The target is the cupin domain-containing protein from Novosphingobium, possibly shown here as one domain of it: MVENSSLSIRDIIETFAMERHPVSGWYCLHYSDSETMGRAKLSAIYYLLAGDEPMAPHKSDAVEVWSHFMGAPAEFVITNGSRMQLTSTLGPELAAGQRPQMAIPAYLWQSCRSLGAWSLLGCTASPGFTPRAAFIMDAED
The starting binder is a nanobody, with each chain numbered sequentially as shown: QVQLVESGGGLVQAGGSLRLSCAASGSIGIVRVVGWYRQAPGKQRELVAAILGLIERFYADSVKGRFTLSRDNAKNTVYLQMNSLKPEDTAVYYCNVFDGRDYWGQGTQVTVSS

Computed backbone of the complex, before any changes:
């Protein structure tokens, strides 16, 4: 378990000037391969997930490569309806079965929770991220 | 339209091996999710193994260590190597590709005699 008593969520948000993500948590867009008239070919964000606020199920029309950078590991649940459910832990402890990077294909539902106080992740998406591209499965709840 | 054709099924004695193939008859491009499902008589179709993107593999607990899923992108083909087969592996095995829509093969019968 990664100790985080000396680095707070507030410190991270301030360091990256993060904004509130539409689904949950905070993000900072730090790269976008923008086109004059169209969606970027690729984008990358830093993403901060708090332990008491999981990432609700959502899907995207982009492939996403998620990376673990700091803090607690993050557990992803990836589904294609009720027929397929895959669980994977994004984190640095290889002997425990964690992997620091994972690709999630387009159109799969994904949810995620931090396994500690917080997790700092990266997400690279192709085509590029826009805030309106995320679809929340159960936003009313 | 993508068509999937499974092959390699058949009758085998318990403890034996089979290798299933799933060939795509159209351009899949970069395949998003590819997997094998199976359906035994009177049961619902269940996931056996899947590849997420290019490298992440998932196996159902009941087949872990016995089945190996592999992929040959140059041949547009996915394989399921099934070793140490048991009678409870008897089912129709279906290839699935998902890229926002589901594409299913017609299935290939695997029968494991005791």
Every structure and every outcome below was computed, and no experiment stands behind any of them.

The first step made two mutations in the starting design, which served as the first template: glutamine in place of Leu52, in the second binding loop (CDR2), and glutamic acid in place of Gly100, in the third (CDR3). After these changes, the binder was predicted to hold on to the target far more loosely than the template did. Leu52 had rested against the target's Ile78, Leu86 and Pro105, while Gly100 had only grazed the target's Tyr107. The double mutant could not be placed on the target with any confidence. A polar glutamine probably suits that greasy contact poorly, but the two mutations were not separated. The template was unchanged.

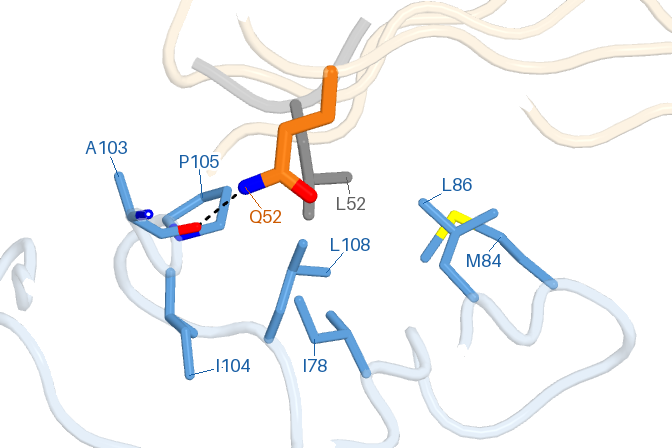
Close-up of glutamine in place of Leu52, with the old side chain gray, the new one orange and the target's residues, including Ile78, Leu86 and Pro105, blue. The close-ups each come from a single predicted structure, whose polar contacts are dashed; the text follows the consensus of the predictions, so the two can differ.

The second step again put glutamine in place of Leu52, this time with threonine in place of Arg57, also in CDR2. By the model's reckoning, this variant was a far weaker binder than the template. Arg57 had made no steady contact with the target, so there was little there to lose, whereas Leu52 still had its three hydrophobic neighbors. Once more no trustworthy pose emerged. Glutamine at 52 was common to both steps, which makes it the likelier cause, though not a proven one. The template stayed as it was.

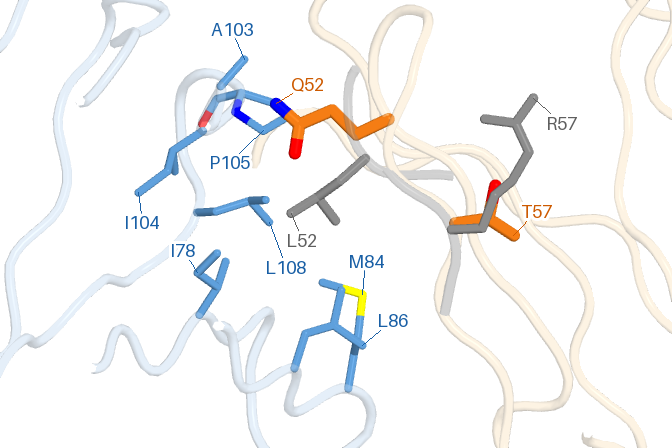
Close-up of glutamine in place of Leu52 and threonine in place of Arg57, laid onto the earlier design's pose, near the target's Ile78, Leu86 and Pro105.

The third step combined serine in place of Gly29, in the first binding loop (CDR1), with glutamine in place of Glu56, in CDR2. The double mutant vs. the template: stronger, by prediction. Glu56 had lain against the target's Met102. Gln56 instead hydrogen-bonded to the backbone of the target's Ala103 and rested against that residue. Position 29 made no steady contact before or after. Elsewhere, the binder's Arg32 gained a hydrogen bond to the backbone of the target's Ala106 and contacts with Ala106 and Tyr107. An uncharged amide may fit better here than a carboxylate, although the pair was tested only together. Both mutations were carried forward into the new template.

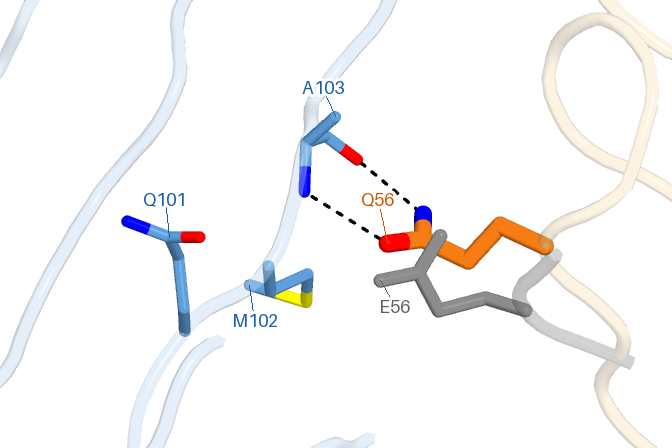
Close-up of glutamine in place of Glu56, near the target's Met102 and Ala103.

In the fourth step, threonine in place of Arg32, in CDR1, was joined by glutamine in place of Gly53, in CDR2. In this variant, predicted recognition of the target was far poorer. Arg32 had reached the target's Pro105, Ala106 and Tyr107 and hydrogen-bonded to the backbone of Ala106. Gly53 had made only slight contact with Pro105. Neither replacement could be placed reliably. Threonine is much shorter than arginine and probably could not replace its contacts, but the added bulk at 53 may also have contributed. The template was retained.

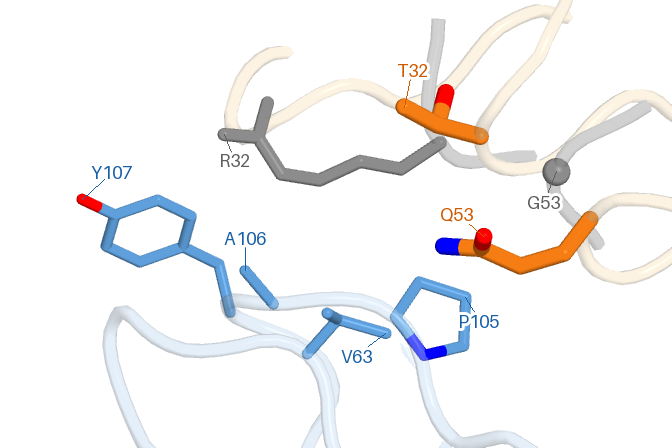
Close-up of threonine in place of Arg32 and glutamine in place of Gly53, near the target's Pro105, Ala106 and Tyr107.

The fifth step placed arginine at Gly53 and leucine at Phe58, both in CDR2. After these mutations, the binder was predicted to hold on to the target far more loosely than the template did. Phe58 had lain against the target's Leu86 and Met102, and Gly53 had touched Pro105 lightly. The model found no dependable pose for the variant. Leucine is hydrophobic but smaller than phenylalanine and lacks its ring, so it may have filled the site less well; the large, charged arginine is an equally open suspect. Neither mutation was kept.

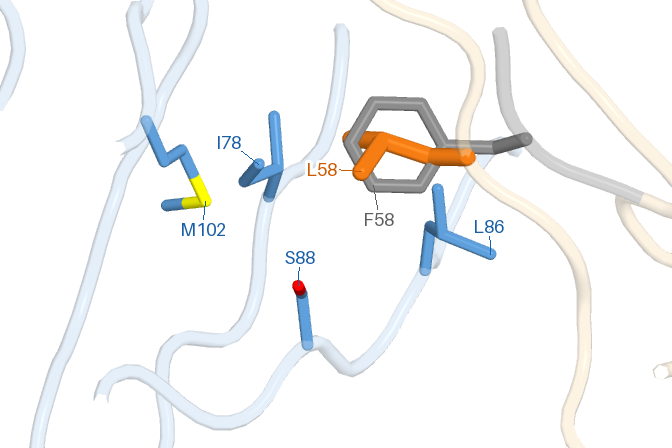
Close-up of leucine in place of Phe58, near the target's Leu86 and Met102.

The sixth step kept Gly53 and paired glycine in place of Leu52 with leucine in place of Phe58. By the model's reckoning, the variant was a far weaker binder than the template. In the template, Leu52 contacted the target's Leu86, Pro105 and Leu108, and Phe58 contacted Leu86 and Met102. Both sets of contacts went unconfirmed, since the pose itself was uncertain. Glycine has no side chain with which to cover a hydrophobic surface, so a loss at 52 would be expected, but the share due to each mutation cannot be told. The template remained in place.

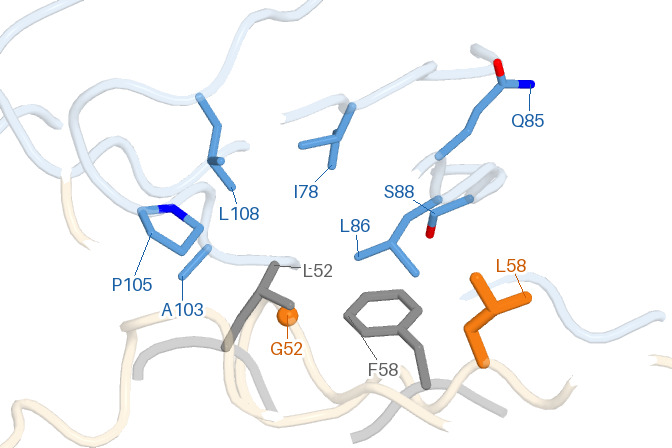
Close-up of leucine in place of Phe58 and glycine in place of Leu52, near the target's Leu86, Pro105 and Leu108.

In the seventh step, threonine replaced Arg57 in CDR2 and aspartic acid replaced Asn96 in CDR3. The double mutant vs. the template: stronger, by prediction. Neither original residue had made steady contact; afterwards Asp96 just reached the target's Asn80, and Thr57 still touched nothing steadily. Arg32 lost its hydrogen bond to Ala106 and its contacts with Ala106 and Pro105, while Val33 gained Pro105, Ala50 gained Leu86 and Gln56 gained Met102. This mixed exchange does not clearly explain the gain. Both mutations entered the template.

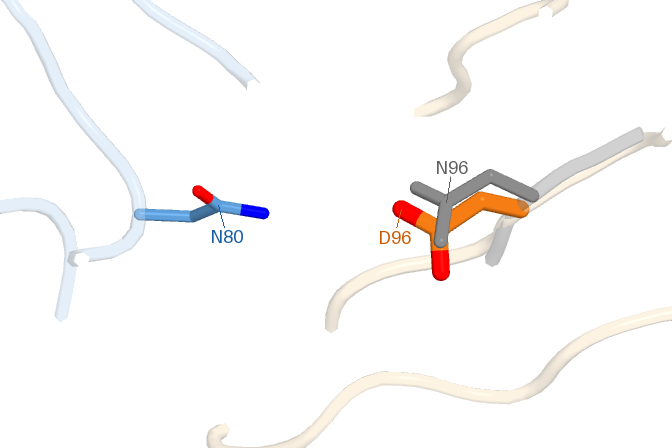
Close-up of aspartic acid in place of Asn96, near the target's Asn80.

The eighth step put isoleucine in place of Leu52 and tryptophan in place of Phe58. In this variant, predicted recognition of the target was intact, about equal to the template's. Leu52 had touched the target's Ile78, Leu86, Pro105 and Leu108; Ile52 kept Leu86 and Pro105. Phe58 had touched Leu86 and Ser88, and Trp58 kept Leu86. Arg32 also regained Pro105. The replacements preserved hydrophobic character at 52 and an aromatic ring at 58, which probably explains why the pair was tolerated. With no gain predicted, the template was not changed.

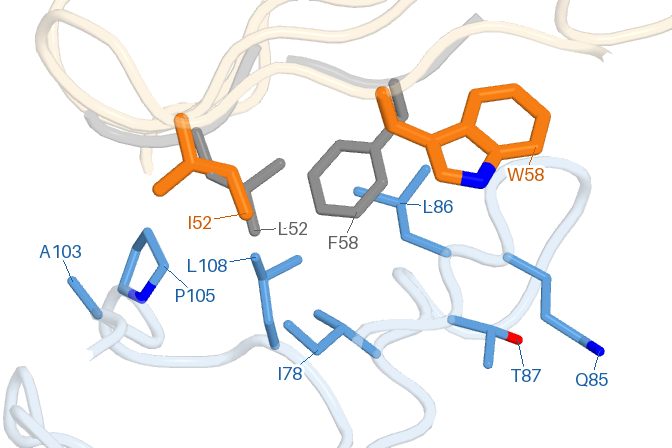
Close-up of isoleucine in place of Leu52 and tryptophan in place of Phe58, near the target's Leu86 and Pro105.

The ninth step introduced asparagine in place of Phe58 and glutamic acid in place of Asp102, in CDR3. After these mutations, the binder was predicted to hold on to the target far more loosely than the template did. Asn58 gave up the contacts with the target's Leu86 and Ser88 for a hydrogen bond to the backbone of Thr87. Glu102 kept the hydrogen bond that Asp102 had made to the target's Asn80. The loss of aromatic bulk at 58 is therefore the more plausible cause, as one new hydrogen bond apparently did not compensate. The template stood.

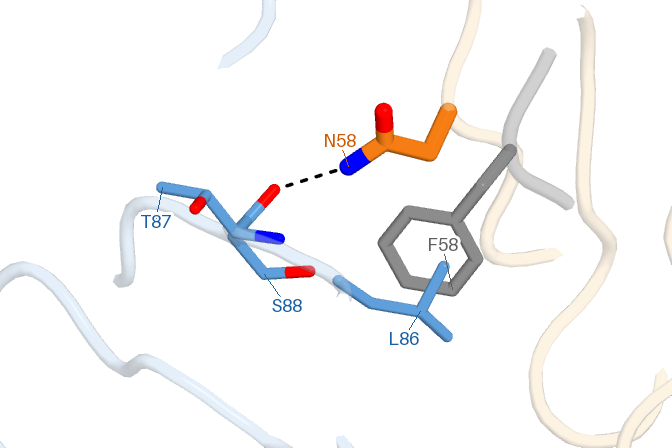
Close-up of asparagine in place of Phe58, near the target's Leu86, Thr87 and Ser88.

In the tenth step, aspartic acid replaced Gly35, in CDR1, and tyrosine replaced Phe98, in CDR3. By the model's reckoning, this variant was a far weaker binder than the template. Phe98 had contacted the target's Asn80, Tyr107 and Leu108, while Gly35 had brushed Met84. No confident placement remained. Aspartic acid brings charge close to a hydrophobic methionine, and tyrosine adds a polar hydroxyl to the ring; either could have been unfavorable. The template was left alone.

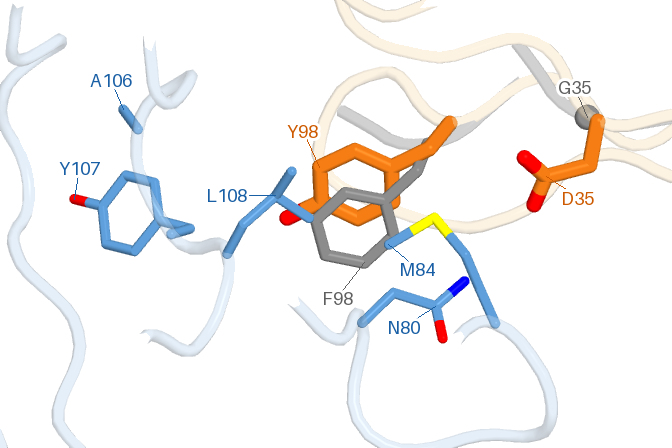
Close-up of tyrosine in place of Phe98 and aspartic acid in place of Gly35, near the target's Asn80, Met84, Tyr107 and Leu108.

The eleventh step visited the same two positions, with tyrosine in place of Gly35 and leucine in place of Phe98. The double mutant vs. the template: weaker, by prediction, though not drastically so. Tyr35 gained a hydrogen bond to the target's Asn80 and contact with Met84. Leu98, however, kept only Leu108 of the three residues Phe98 had touched, and Leu52 lost its own contact with Leu108. The smaller, nonaromatic leucine probably cost more than Tyr35 supplied. The template did not change.

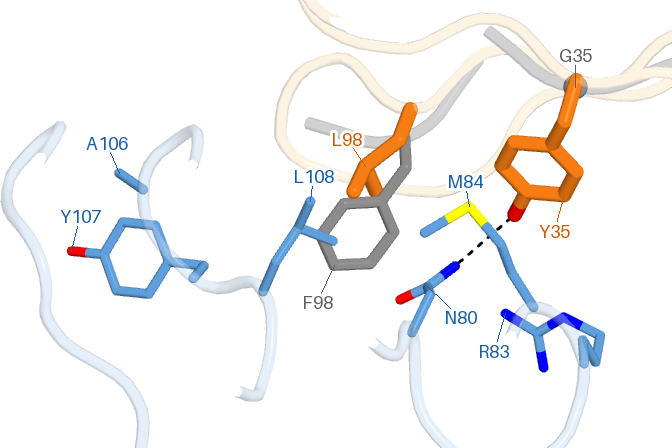
Close-up of leucine in place of Phe98 and tyrosine in place of Gly35, near the target's Asn80, Met84, Tyr107 and Leu108.

The twelfth step paired aspartic acid in place of Val34, in CDR1, with glutamic acid in place of Gly100. In this variant, predicted recognition of the target was better. Glu100 now lay against the target's Tyr107, which Gly100 had barely met; having a side chain at all probably helped it do so. Asp34 lost Val34's faint contact with Met84. Val31 gained Val63 and Pro105, and Leu52 exchanged Leu86 and Leu108 for Met102, while Gln56 lost its bond to Ala103. The separate effects remain unknown. Both mutations joined the template.

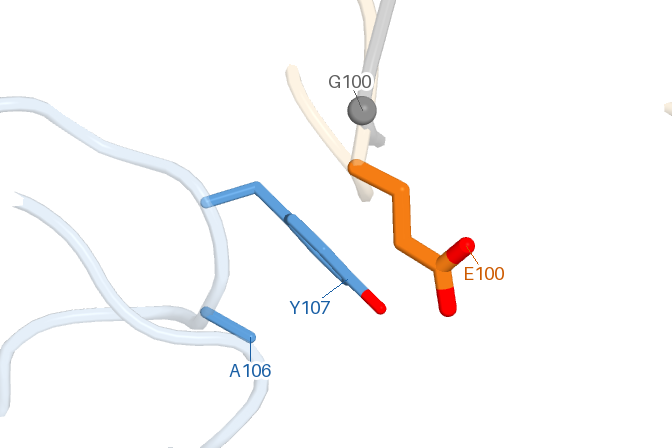
Close-up of glutamic acid in place of Gly100, near the target's Ala106 and Tyr107.

The thirteenth step put isoleucine in place of Gln56 and alanine in place of Phe98. After these mutations, the binder was predicted to hold on to the target far more loosely than the template did. Phe98 had by now contacted the target's Asn80, Met84, Tyr107 and Leu108, and Ala98 held none of them steadily. Gln56 had hydrogen-bonded to the target's Ser88; Ile56 touched Met102 instead. Alanine is probably too small to fill phenylalanine's place, though the lost hydrogen bond may have added to the damage. The template was kept.

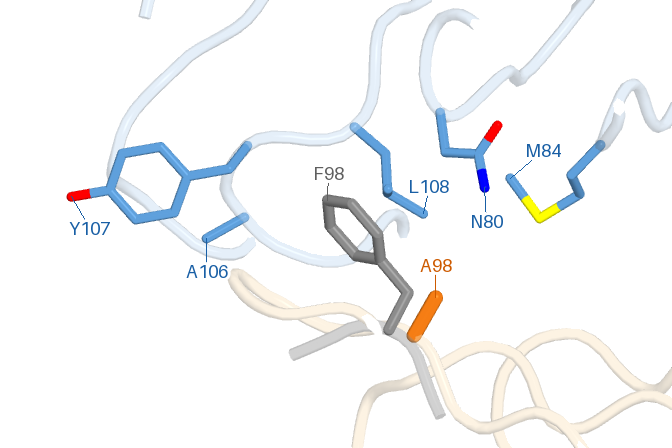
Close-up of alanine in place of Phe98, near the target's Asn80, Met84, Tyr107 and Leu108.

In the fourteenth step, glutamic acid replaced Asp96 and tyrosine replaced Phe98. By the model's reckoning, the variant was a far weaker binder than the template. Yet Tyr98 kept contact with the target's Asn80, Met84 and Leu108 and hydrogen-bonded to the backbone of Tyr107, while Glu96 stayed at the margin, near Asn80 and Met84. The binder's Arg45 did move close to the target's Arg83, and their like charges may have repelled each other, but the contacts do not fully explain so large a drop. Neither mutation was adopted.

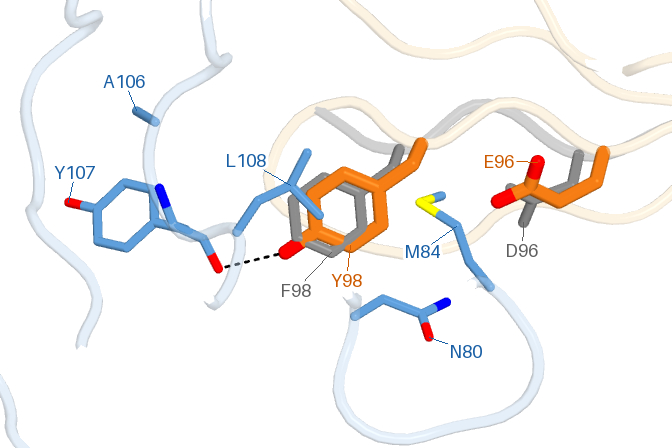
Close-up of tyrosine in place of Phe98 and glutamic acid in place of Asp96, near the target's Asn80, Met84, Tyr107 and Leu108.

The fifteenth step placed phenylalanine at Val33, in CDR1, and leucine at Phe58. The double mutant vs. the template: far weaker, by prediction. Phe33 kept Val33's contact with the target's Met84 and added Leu86. Leu58 kept Leu86 but lost Ser88. Contacts also disappeared elsewhere: Tyr37 with Arg83, Leu52 with Met102, and Phe98 with Met84. The larger side chain at 33 may have disturbed its surroundings, and the smaller one at 58 may have filled its site less well. The template again stood.

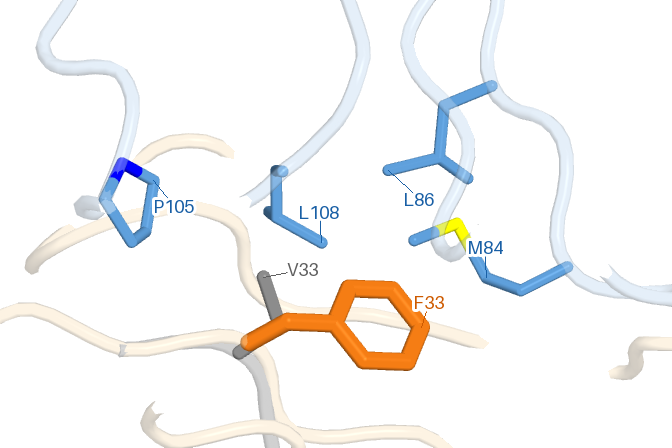
Close-up of phenylalanine in place of Val33, near the target's Met84 and Leu86.

The best design overall was therefore the one from the twelfth step, predicted to be far stronger than the starting design. It carried Ser29, Asp34, Gln56, Thr57, Asp96 and Glu100: QVQLVESGGGLVQAGGSLRLSCAASGSISIVRVDGWYRQAPGKQRELVAAILGLIQTFYADSVKGRFTLSRDNAKNTVYLQMNSLKPEDTAVYYCDVFDERDYWGQGTQVTVSS

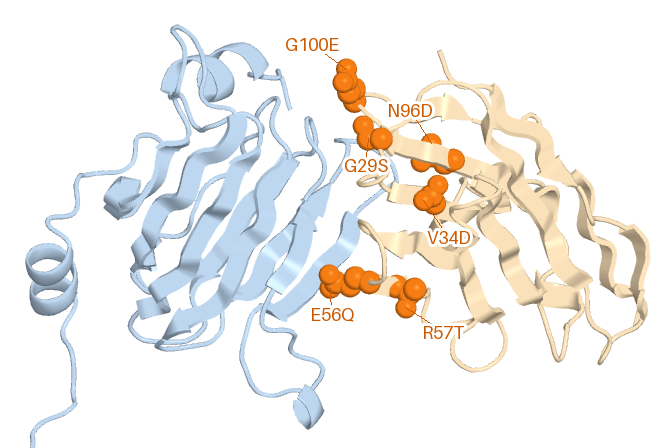
The whole final complex, with the target pale blue, the binder pale orange and the side chains that differ from the start shown as orange spheres.

Taken together, the predictions favored a binder that covers this target's hydrophobic surface with well-sized side chains and adds a few polar contacts around it. At binder position 98, phenylalanine served best, against the target's Asn80, Met84, Tyr107 and Leu108; tyrosine, leucine and alanine all fared worse, though always beside a second mutation. Position 58 favored a large aromatic residue against Leu86: tryptophan was tolerated alongside Ile52, whereas leucine and asparagine appeared only in weaker variants. Position 52 favored a branched hydrophobic residue, leucine or isoleucine, over glutamine or glycine. At 56, glutamine was favored over glutamic acid, and at 100 glutamic acid could lie against Tyr107, but only paired changes support either choice. Asp102 offered a hydrogen bond to Asn80. The predictions advised against trimming the side chains at 58 and 98 or placing polar ones at 52 and 58. More tentatively, they also advised against shortening Arg32, enlarging Val33, or replacing Gly35 or Gly53 with the bulkier residues tried there.